# Fitting a nanobody to an EthD family reductase

A lysine sits on a helix of our target, an EthD family reductase from Mycobacteriales, offering a binder both a charged tip to pair with and a greasy stem to lean against.

The target sequence: MARALLLVESKPASPDLAEEYHRWHEQTHLPEMLDVEGFASARRWKAVDGDSFLTLYEIDTDVETARANLKAALASGRMSRPSAVHTEPPPAMRYFTPAS

The starting nanobody: EVQLVESGGGLVQAGGSLRLSCAASGFTFSKKDMDWYRQAPGKQRVVVASIETDGIPSYSNSVKGRFTISRDNAKNTVYLQMNSLKPEDTAVYYCAASTLYGLILNIDYWGQGTQVTVSS

Predicted structure:
């Protein structure tokens, strides 16, 4: 059972780059995120209204551990840089824990 | 003219404590995540603690429960309280200022480092 969630909301840099945006997420980014210790699963969702997408990661550690592991992965240079992702505003990241 | 100046390093016996400080200037301190990295001889520089702009800390597994990071935005200073020190904590410790922007981590500035040596 997940101990936490990370939600990342983003959108393609432009309609012309949507295919690359999805390919990067599915073929590169999600596998890299799931290699980070504590990130157990990922699922992508499409906004009902608007042009954004949500990646929901299930986390099987506490939030502090997951944050630290993600920071270490990013700092090591082993994570690829985002491709075809809108940057203004940047992807929104929010952590959640069980409400009860 | 950005500067990050670490202090508080030194030689300490195993089981002891040290408090590192990092004084920052030349940028808007409150808008940066602040980190402590360490580099042991022959190894990669790795992050051991971070504190976000909102004060939320995070720690590597190797230091969790023993180290405490904190920041004082009024003094433009980040601290690392290191307790229960072990010989494997021996390293040069670096202060860093970083920005996480859409899962891209940029290390904007590095300090010069301060040596911590833990003897058995």
């Amino acid at each position: 059972m997940a101990r936490a969630l990370l939600l990342v909301e983003s959108k393609p840099a432009s309609p012309d780059l949507a295919e690359e945006y999805h390919r990067w997420h599915e073929q590169t980014h999600l596998p890299e995120m799931l290699d980070v210790e504590g990130f157990a699963s990922a699922r992508r969702w499409k906004a009902v209204d608007g042009d954004s997408f949500l990646t929901l990661y299930e986390i099987d550690t506490d939030v502090e551990t997951a944050r630290a592991n993600l920071k270490a992965a990013l700092a090591s240079g082993r994570m690829s840089r985002p491709s075809a992702v809108h940057t203004e505003p940047p992807p929104a990241m929010r952590y959640f824990t069980p409400a009860s | 003219e950005v500067q990050l100046v670490e202090s508080g390093g030194g030689l300490v016996q195993a089981g002891g404590s040290l408090r590192l400080s990092c004084a920052a200037s030349g940028f808007t301190f409150s808008k940066k995540d602040m980190d402590w990295y360490r580099q042991a001889p022959g190894k990669q520089r790795v992050v051991v603690a971070s504190i976000e702009t909102d004060g939320i800390p995070s720690y590597s597994n190797s230091v969790k429960g023993r180290f405490t990071i904190s920041r004082d935005n009024a003094k433009n200073t980040v601290y690392l309280q290191m307790n229960s020190l072990k010989p494997e904590d021996t390293a040069v410790y670096y202060c860093a200022a970083s920005t996480l922007y859409g899962l891209i981590l940029n290390i904007d500035y590095w300090g010069q480092g301060t040596q911590v040596t833990v003897s058995s």

Residues are numbered sequentially along each chain, with no antibody scheme. Every structure and binding effect here is computed by a predictive model, not measured.

That lysine is K71, and the starting nanobody meets it with D35, V47, S98 and L105. Each design below mutates the incumbent, meaning the best nanobody so far.

## 1. Y101V

With Y101V, predicted binding improves. This CDR3 position rests against the target's P90 as either tyrosine or valine. Elsewhere, the binder's S50 and L100 gain contact with target K71 and L74 respectively, while its I104 leaves target R81. The smaller side chain may let the loop settle more comfortably. Y101V becomes the incumbent.

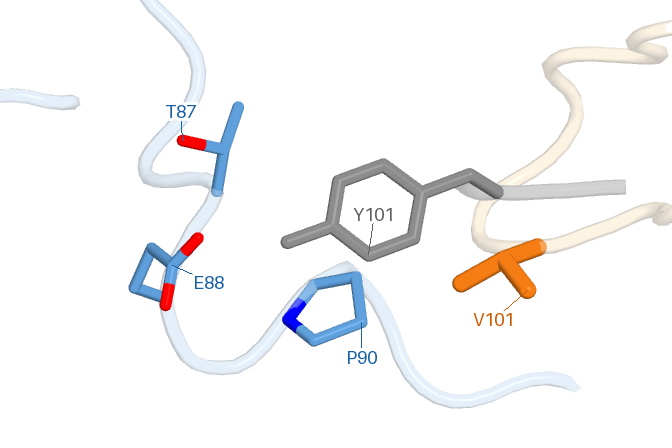
Y101V near target T87, E88 and P90, with the old side chain gray, the new one orange and target residues blue. In every panel, a dashed line is a polar contact in that particular model; the text goes by what most predictions agree on, which may be fewer bonds.

## 2. E52D

Set against the incumbent, E52D is indistinguishable in predicted binding. Both acids form a salt bridge from CDR2 to the target's R67, so a side chain one carbon shorter apparently still reaches. The incumbent stays.

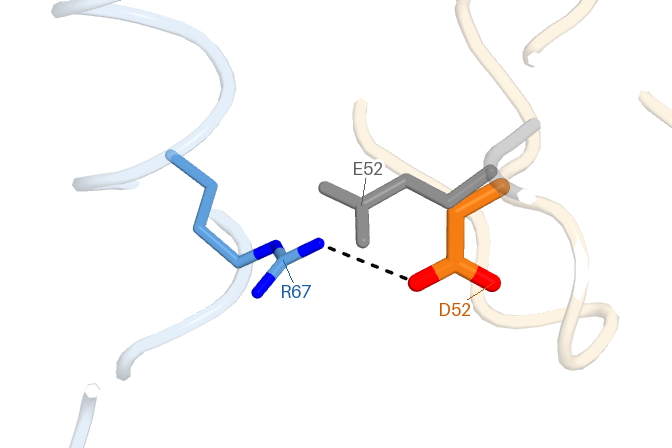
E52D beside target R67.

## 3. E52Y

If the binder takes on E52Y, its engagement with the target is expected to be enhanced. Tyrosine gives up the salt bridge to target R67 and lies against that arginine instead, while binder L100 picks up target M93. An aromatic ring offers arginine a broad surface, which may be worth more here than a charge pair. E52Y is carried forward.

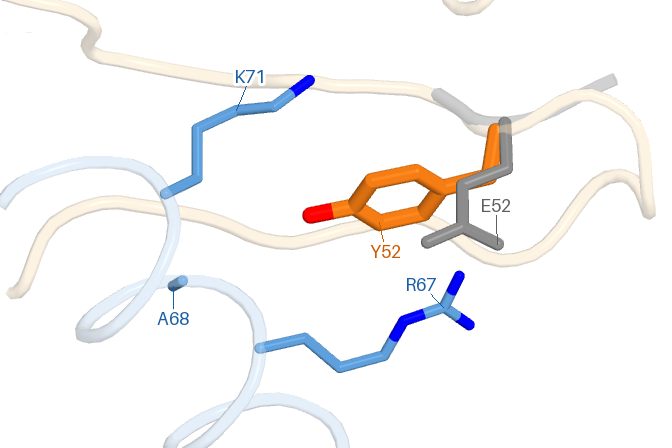
E52Y with target R67, A68 and K71.

## 4. L105S

Swap in L105S and the nanobody ends up a far weaker binder in the model. This CDR3 leucine covers K71, L74 and A75 on the target helix. With serine, the model cannot place the binder reliably, so there are no new contacts to read. A small polar group is presumably a poor cover for this patch. Leucine stays.

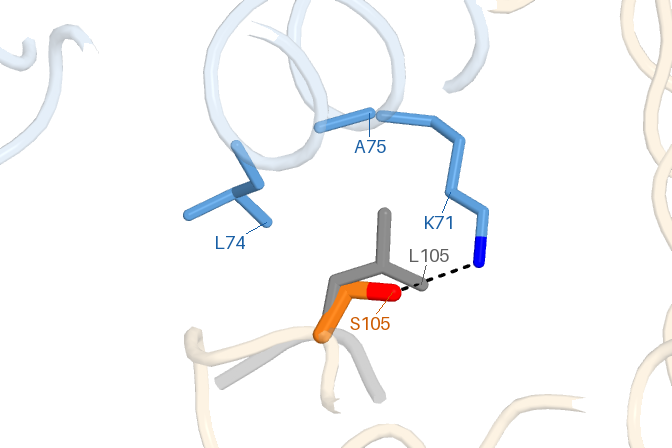
L105S with target K71, L74 and A75.

## 5. G102F

Here's my read on G102F: probably no real difference in predicted affinity. The CDR3 glycine only grazes target P82, P91 and M93, whereas phenylalanine presses against all three and V8. However, binder V47, L100 and L103 lose their contacts with target K71, M93 and V8 respectively. The gains and losses may cancel, and glycine is kept.

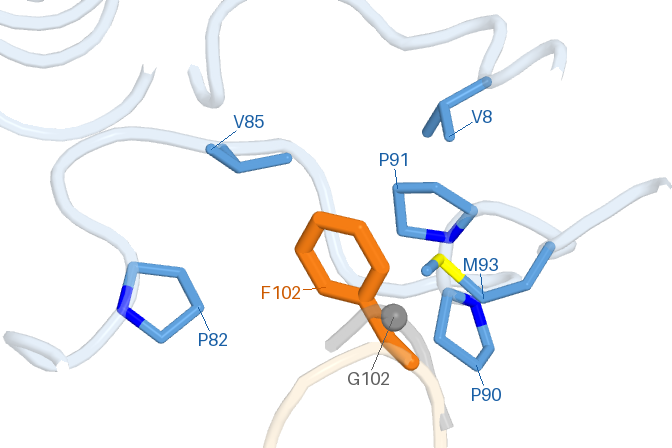
G102F among target V8, P82, V85, P90, P91 and M93.

## 6. I104Y

As a variant of the incumbent, I104Y is predicted to be a weaker binder. Tyrosine keeps this CDR3 isoleucine's contact with target P82 and adds both packing and a hydrogen bond to R81. Binder V47 gains target A75, but binder L100 loses target L74. The contacts look richer overall and don't readily explain the decline. The mutation is dropped.

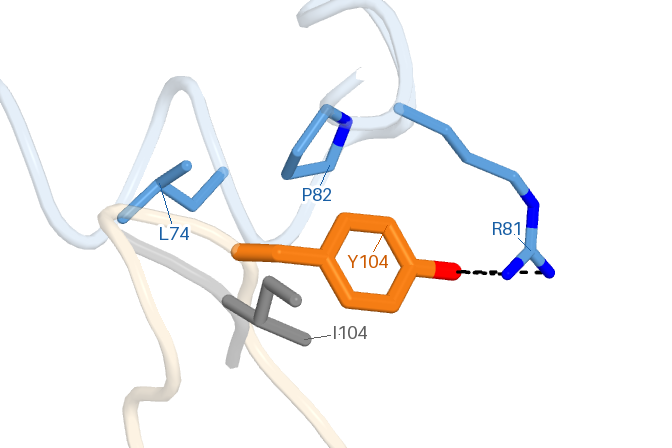
I104Y near target L74, R81 and P82.

## 7. L105Y

With L105Y, modelled binding weakens sharply. Tyrosine touches the same target residues as leucine: K71, L74 and A75. The binder's Y52 now meets that lysine too, while its S50 loses a hydrogen bond to it. Since serine also fares badly, this spot may need something both nonpolar and leucine-sized. The incumbent stands.

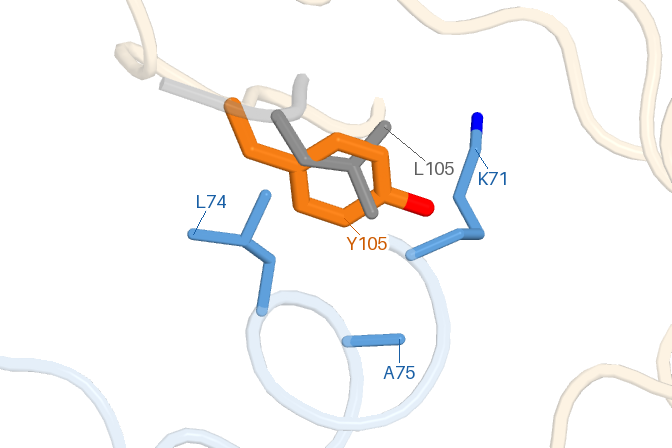
L105Y against target K71, L74 and A75.

## 8. G102P

Compared with the incumbent, G102P shows far inferior predicted binding. Proline sits against target P91 and M93, which glycine only brushes, and binder I56 gains target E64. Meanwhile, binder L100 loses target L74 and binder L103 loses target V8. Because bulky phenylalanine is tolerated here, proline's constrained backbone is a likelier culprit than its size. Glycine remains.

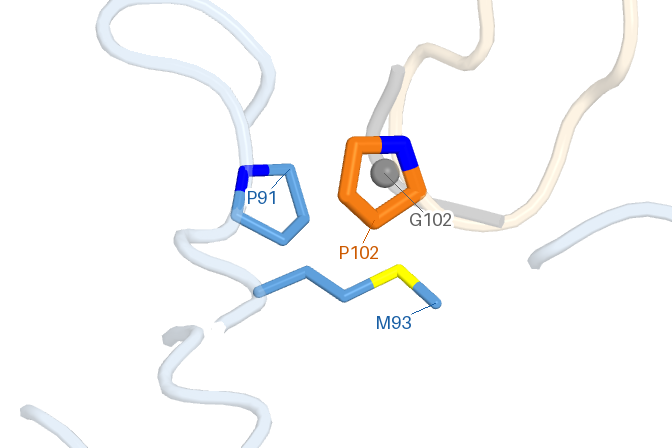
G102P beside target P91 and M93.

## 9. S98Q

If the binder takes on S98Q, its predicted engagement is severely impaired. The CDR3 serine hydrogen-bonds to target K71, but glutamine hardly contacts it, and binder L100 slips off target M93. The longer side chain probably cannot put its polar end where the lysine needs it. Serine is retained.

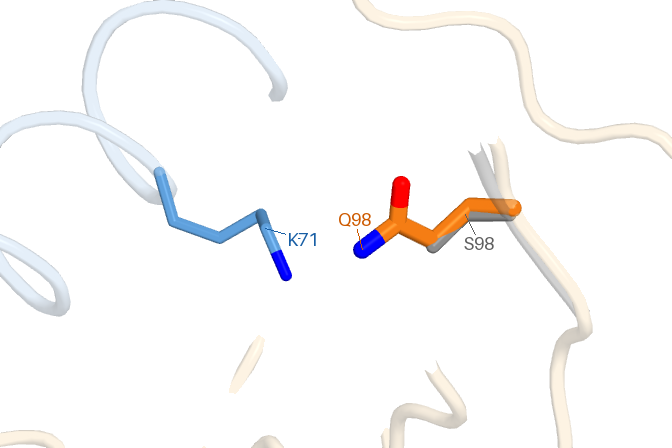
S98Q next to target K71.

## 10. L103W

Swap in L103W and the design is computed to bind much like the incumbent. This CDR3 leucine nestles in a largely hydrophobic target pocket made of V8, H29, M33, L70 and M93. Tryptophan keeps all of these and adds P82. Binder I104 regains target R81, while binder S50 loses its hydrogen bond to target K71. The pocket seems to accept extra bulk without rewarding it, and leucine stays.

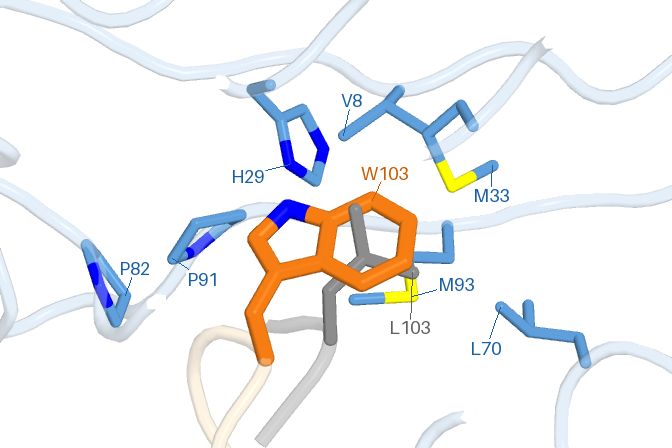
L103W among target V8, H29, M33, L70, P82, P91 and M93.

## 11. L103I

My read on L103I: probably a large loss in predicted affinity. Of leucine's target partners, isoleucine keeps only M93, touching W24 and P82 in place of the rest. Binder L100 also loses target L74. The two side chains are isomers, which points to shape: branching next to the backbone may keep isoleucine from seating in the pocket. The incumbent is unchanged.

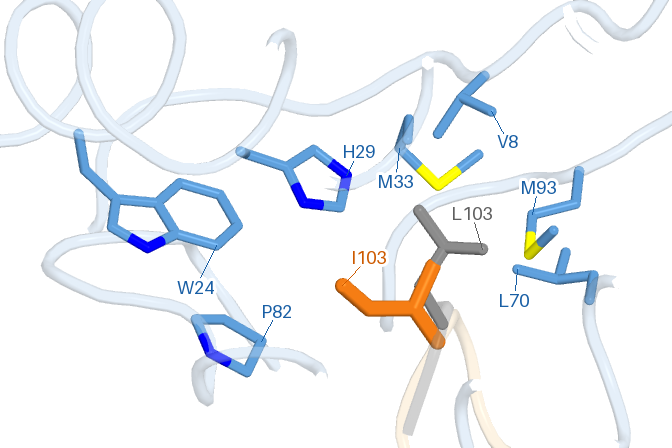
L103I with target V8, W24, H29, M33, L70, P82 and M93.

## 12. L103M

As a variant of the incumbent, L103M is an equally effective binder in the model. Methionine misses target V8 but retains H29, M33, L70 and M93. Like leucine and tryptophan, it is unbranched at its first side-chain carbon, which fits the shape argument. With nothing gained, leucine is kept.

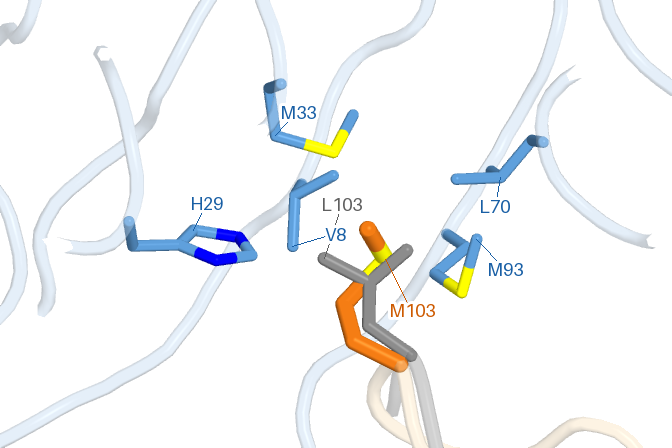
L103M among target V8, H29, M33, L70 and M93.

## 13. D35G

With D35G, predicted binding falls steeply. The CDR1 aspartate forms a salt bridge with target K71, whereas glycine makes no lasting contact. Binder Y37, L100 and L103 also lose target A75, M93 and H29 respectively. Such scattered losses suggest that the charge pair helps position the whole interface. Aspartate stays.

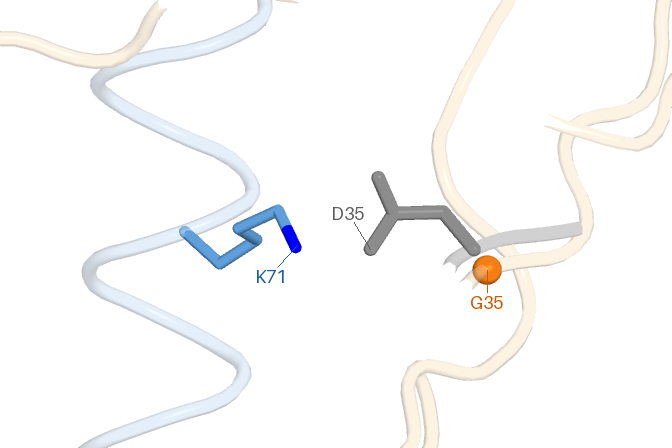
D35G beside target K71.

## 14. I56N

Set against the incumbent, I56N comes out superior in predicted binding. The CDR2 isoleucine only skims target E64 and R67, and asparagine skims just R67. Over in the binder's framework, Q44 gains a hydrogen bond to the backbone of target S76. A polar residue may suit this lightly engaged position, though the local contacts don't explain the gain. I56N joins the incumbent.

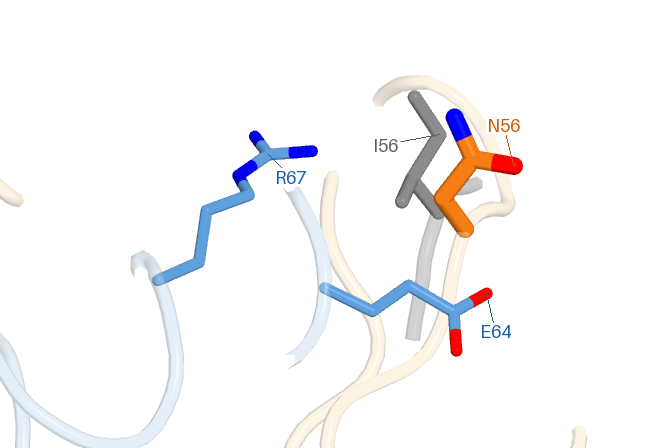
I56N near target E64 and R67.

## 15. D54N

If the binder takes on D54N, its engagement is expected to suffer. The CDR2 aspartate makes a salt bridge to target R67, while asparagine finds no consistent partner. The two are close in size and shape, so the missing charge is the likely cause. The mutation is left behind.

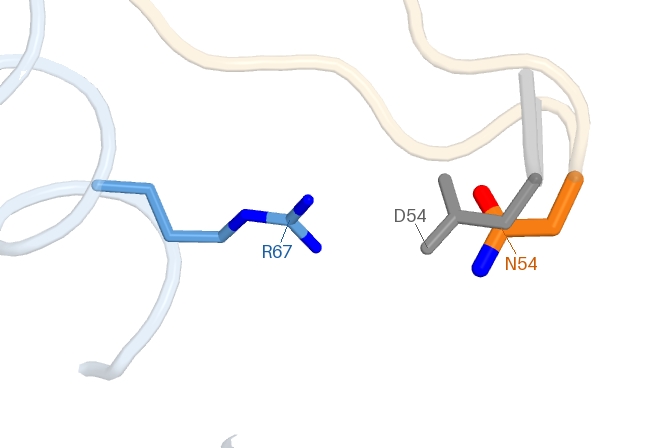
D54N beside target R67.

## 16. S58L

Swap in S58L and the nanobody ends up a much weaker predicted binder. The CDR2 serine rests on target A68, and leucine extends to R67 as well. Binder D54 loses its salt bridge to that arginine, while binder V47 and L100 lose target K71 and M93 respectively. The added bulk plausibly crowds the helix. Serine is kept.

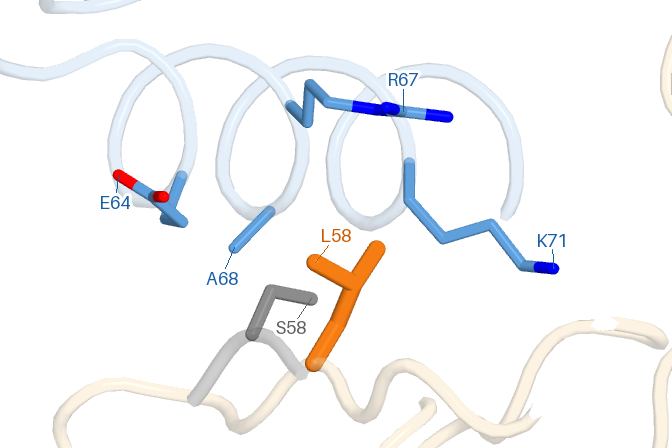
S58L with target E64, R67, A68 and K71.

## The final design

The best design is E52Y/I56N/Y101V. It is predicted to bind far better than the start, and its interface is modelled with confidence.

Its sequence: EVQLVESGGGLVQAGGSLRLSCAASGFTFSKKDMDWYRQAPGKQRVVVASIYTDGNPSYSNSVKGRFTISRDNAKNTVYLQMNSLKPEDTAVYYCAASTLVGLILNIDYWGQGTQVTVSS

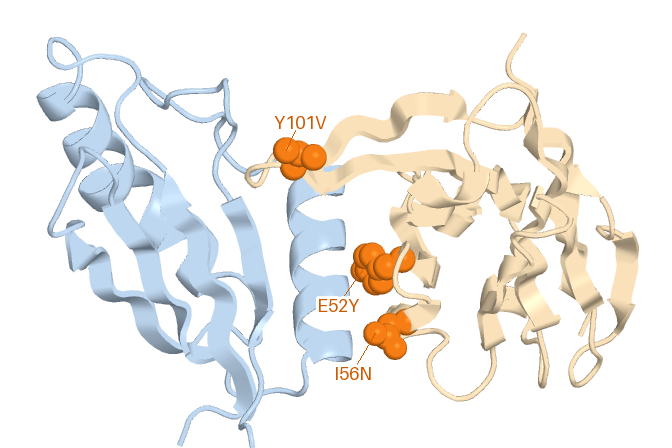
The final complex, with the target pale blue, the binder pale orange and the E52Y/I56N/Y101V side chains as orange spheres.

## What this target wants

The predictions favor an acidic partner for each of two positive charges on the target helix: binder D35 for target K71, and binder D54 for target R67. Near the lysine, they prefer serine to glutamine at binder position 98, although its hydrogen bond is not evident in the final model. Against the arginine, they prefer tyrosine to either acid at binder position 52.

They also favor well-fitted hydrophobic residues in CDR3. Position 105 does best with leucine across target K71, L74 and A75, and position 103 can fill the neighboring pocket with leucine, methionine or tryptophan. Elsewhere on the binder, valine is favored at 101, isoleucine at 104, asparagine at 56 and a small serine at 58.

The predictions argue against removing the charge at binder positions 35 or 54, and against leucine at 58, proline at 102, isoleucine at 103, tyrosine at 104, and serine or tyrosine at 105. A larger side chain that touches more of this target is no guarantee of better modelled binding, so watch what its neighbors give up.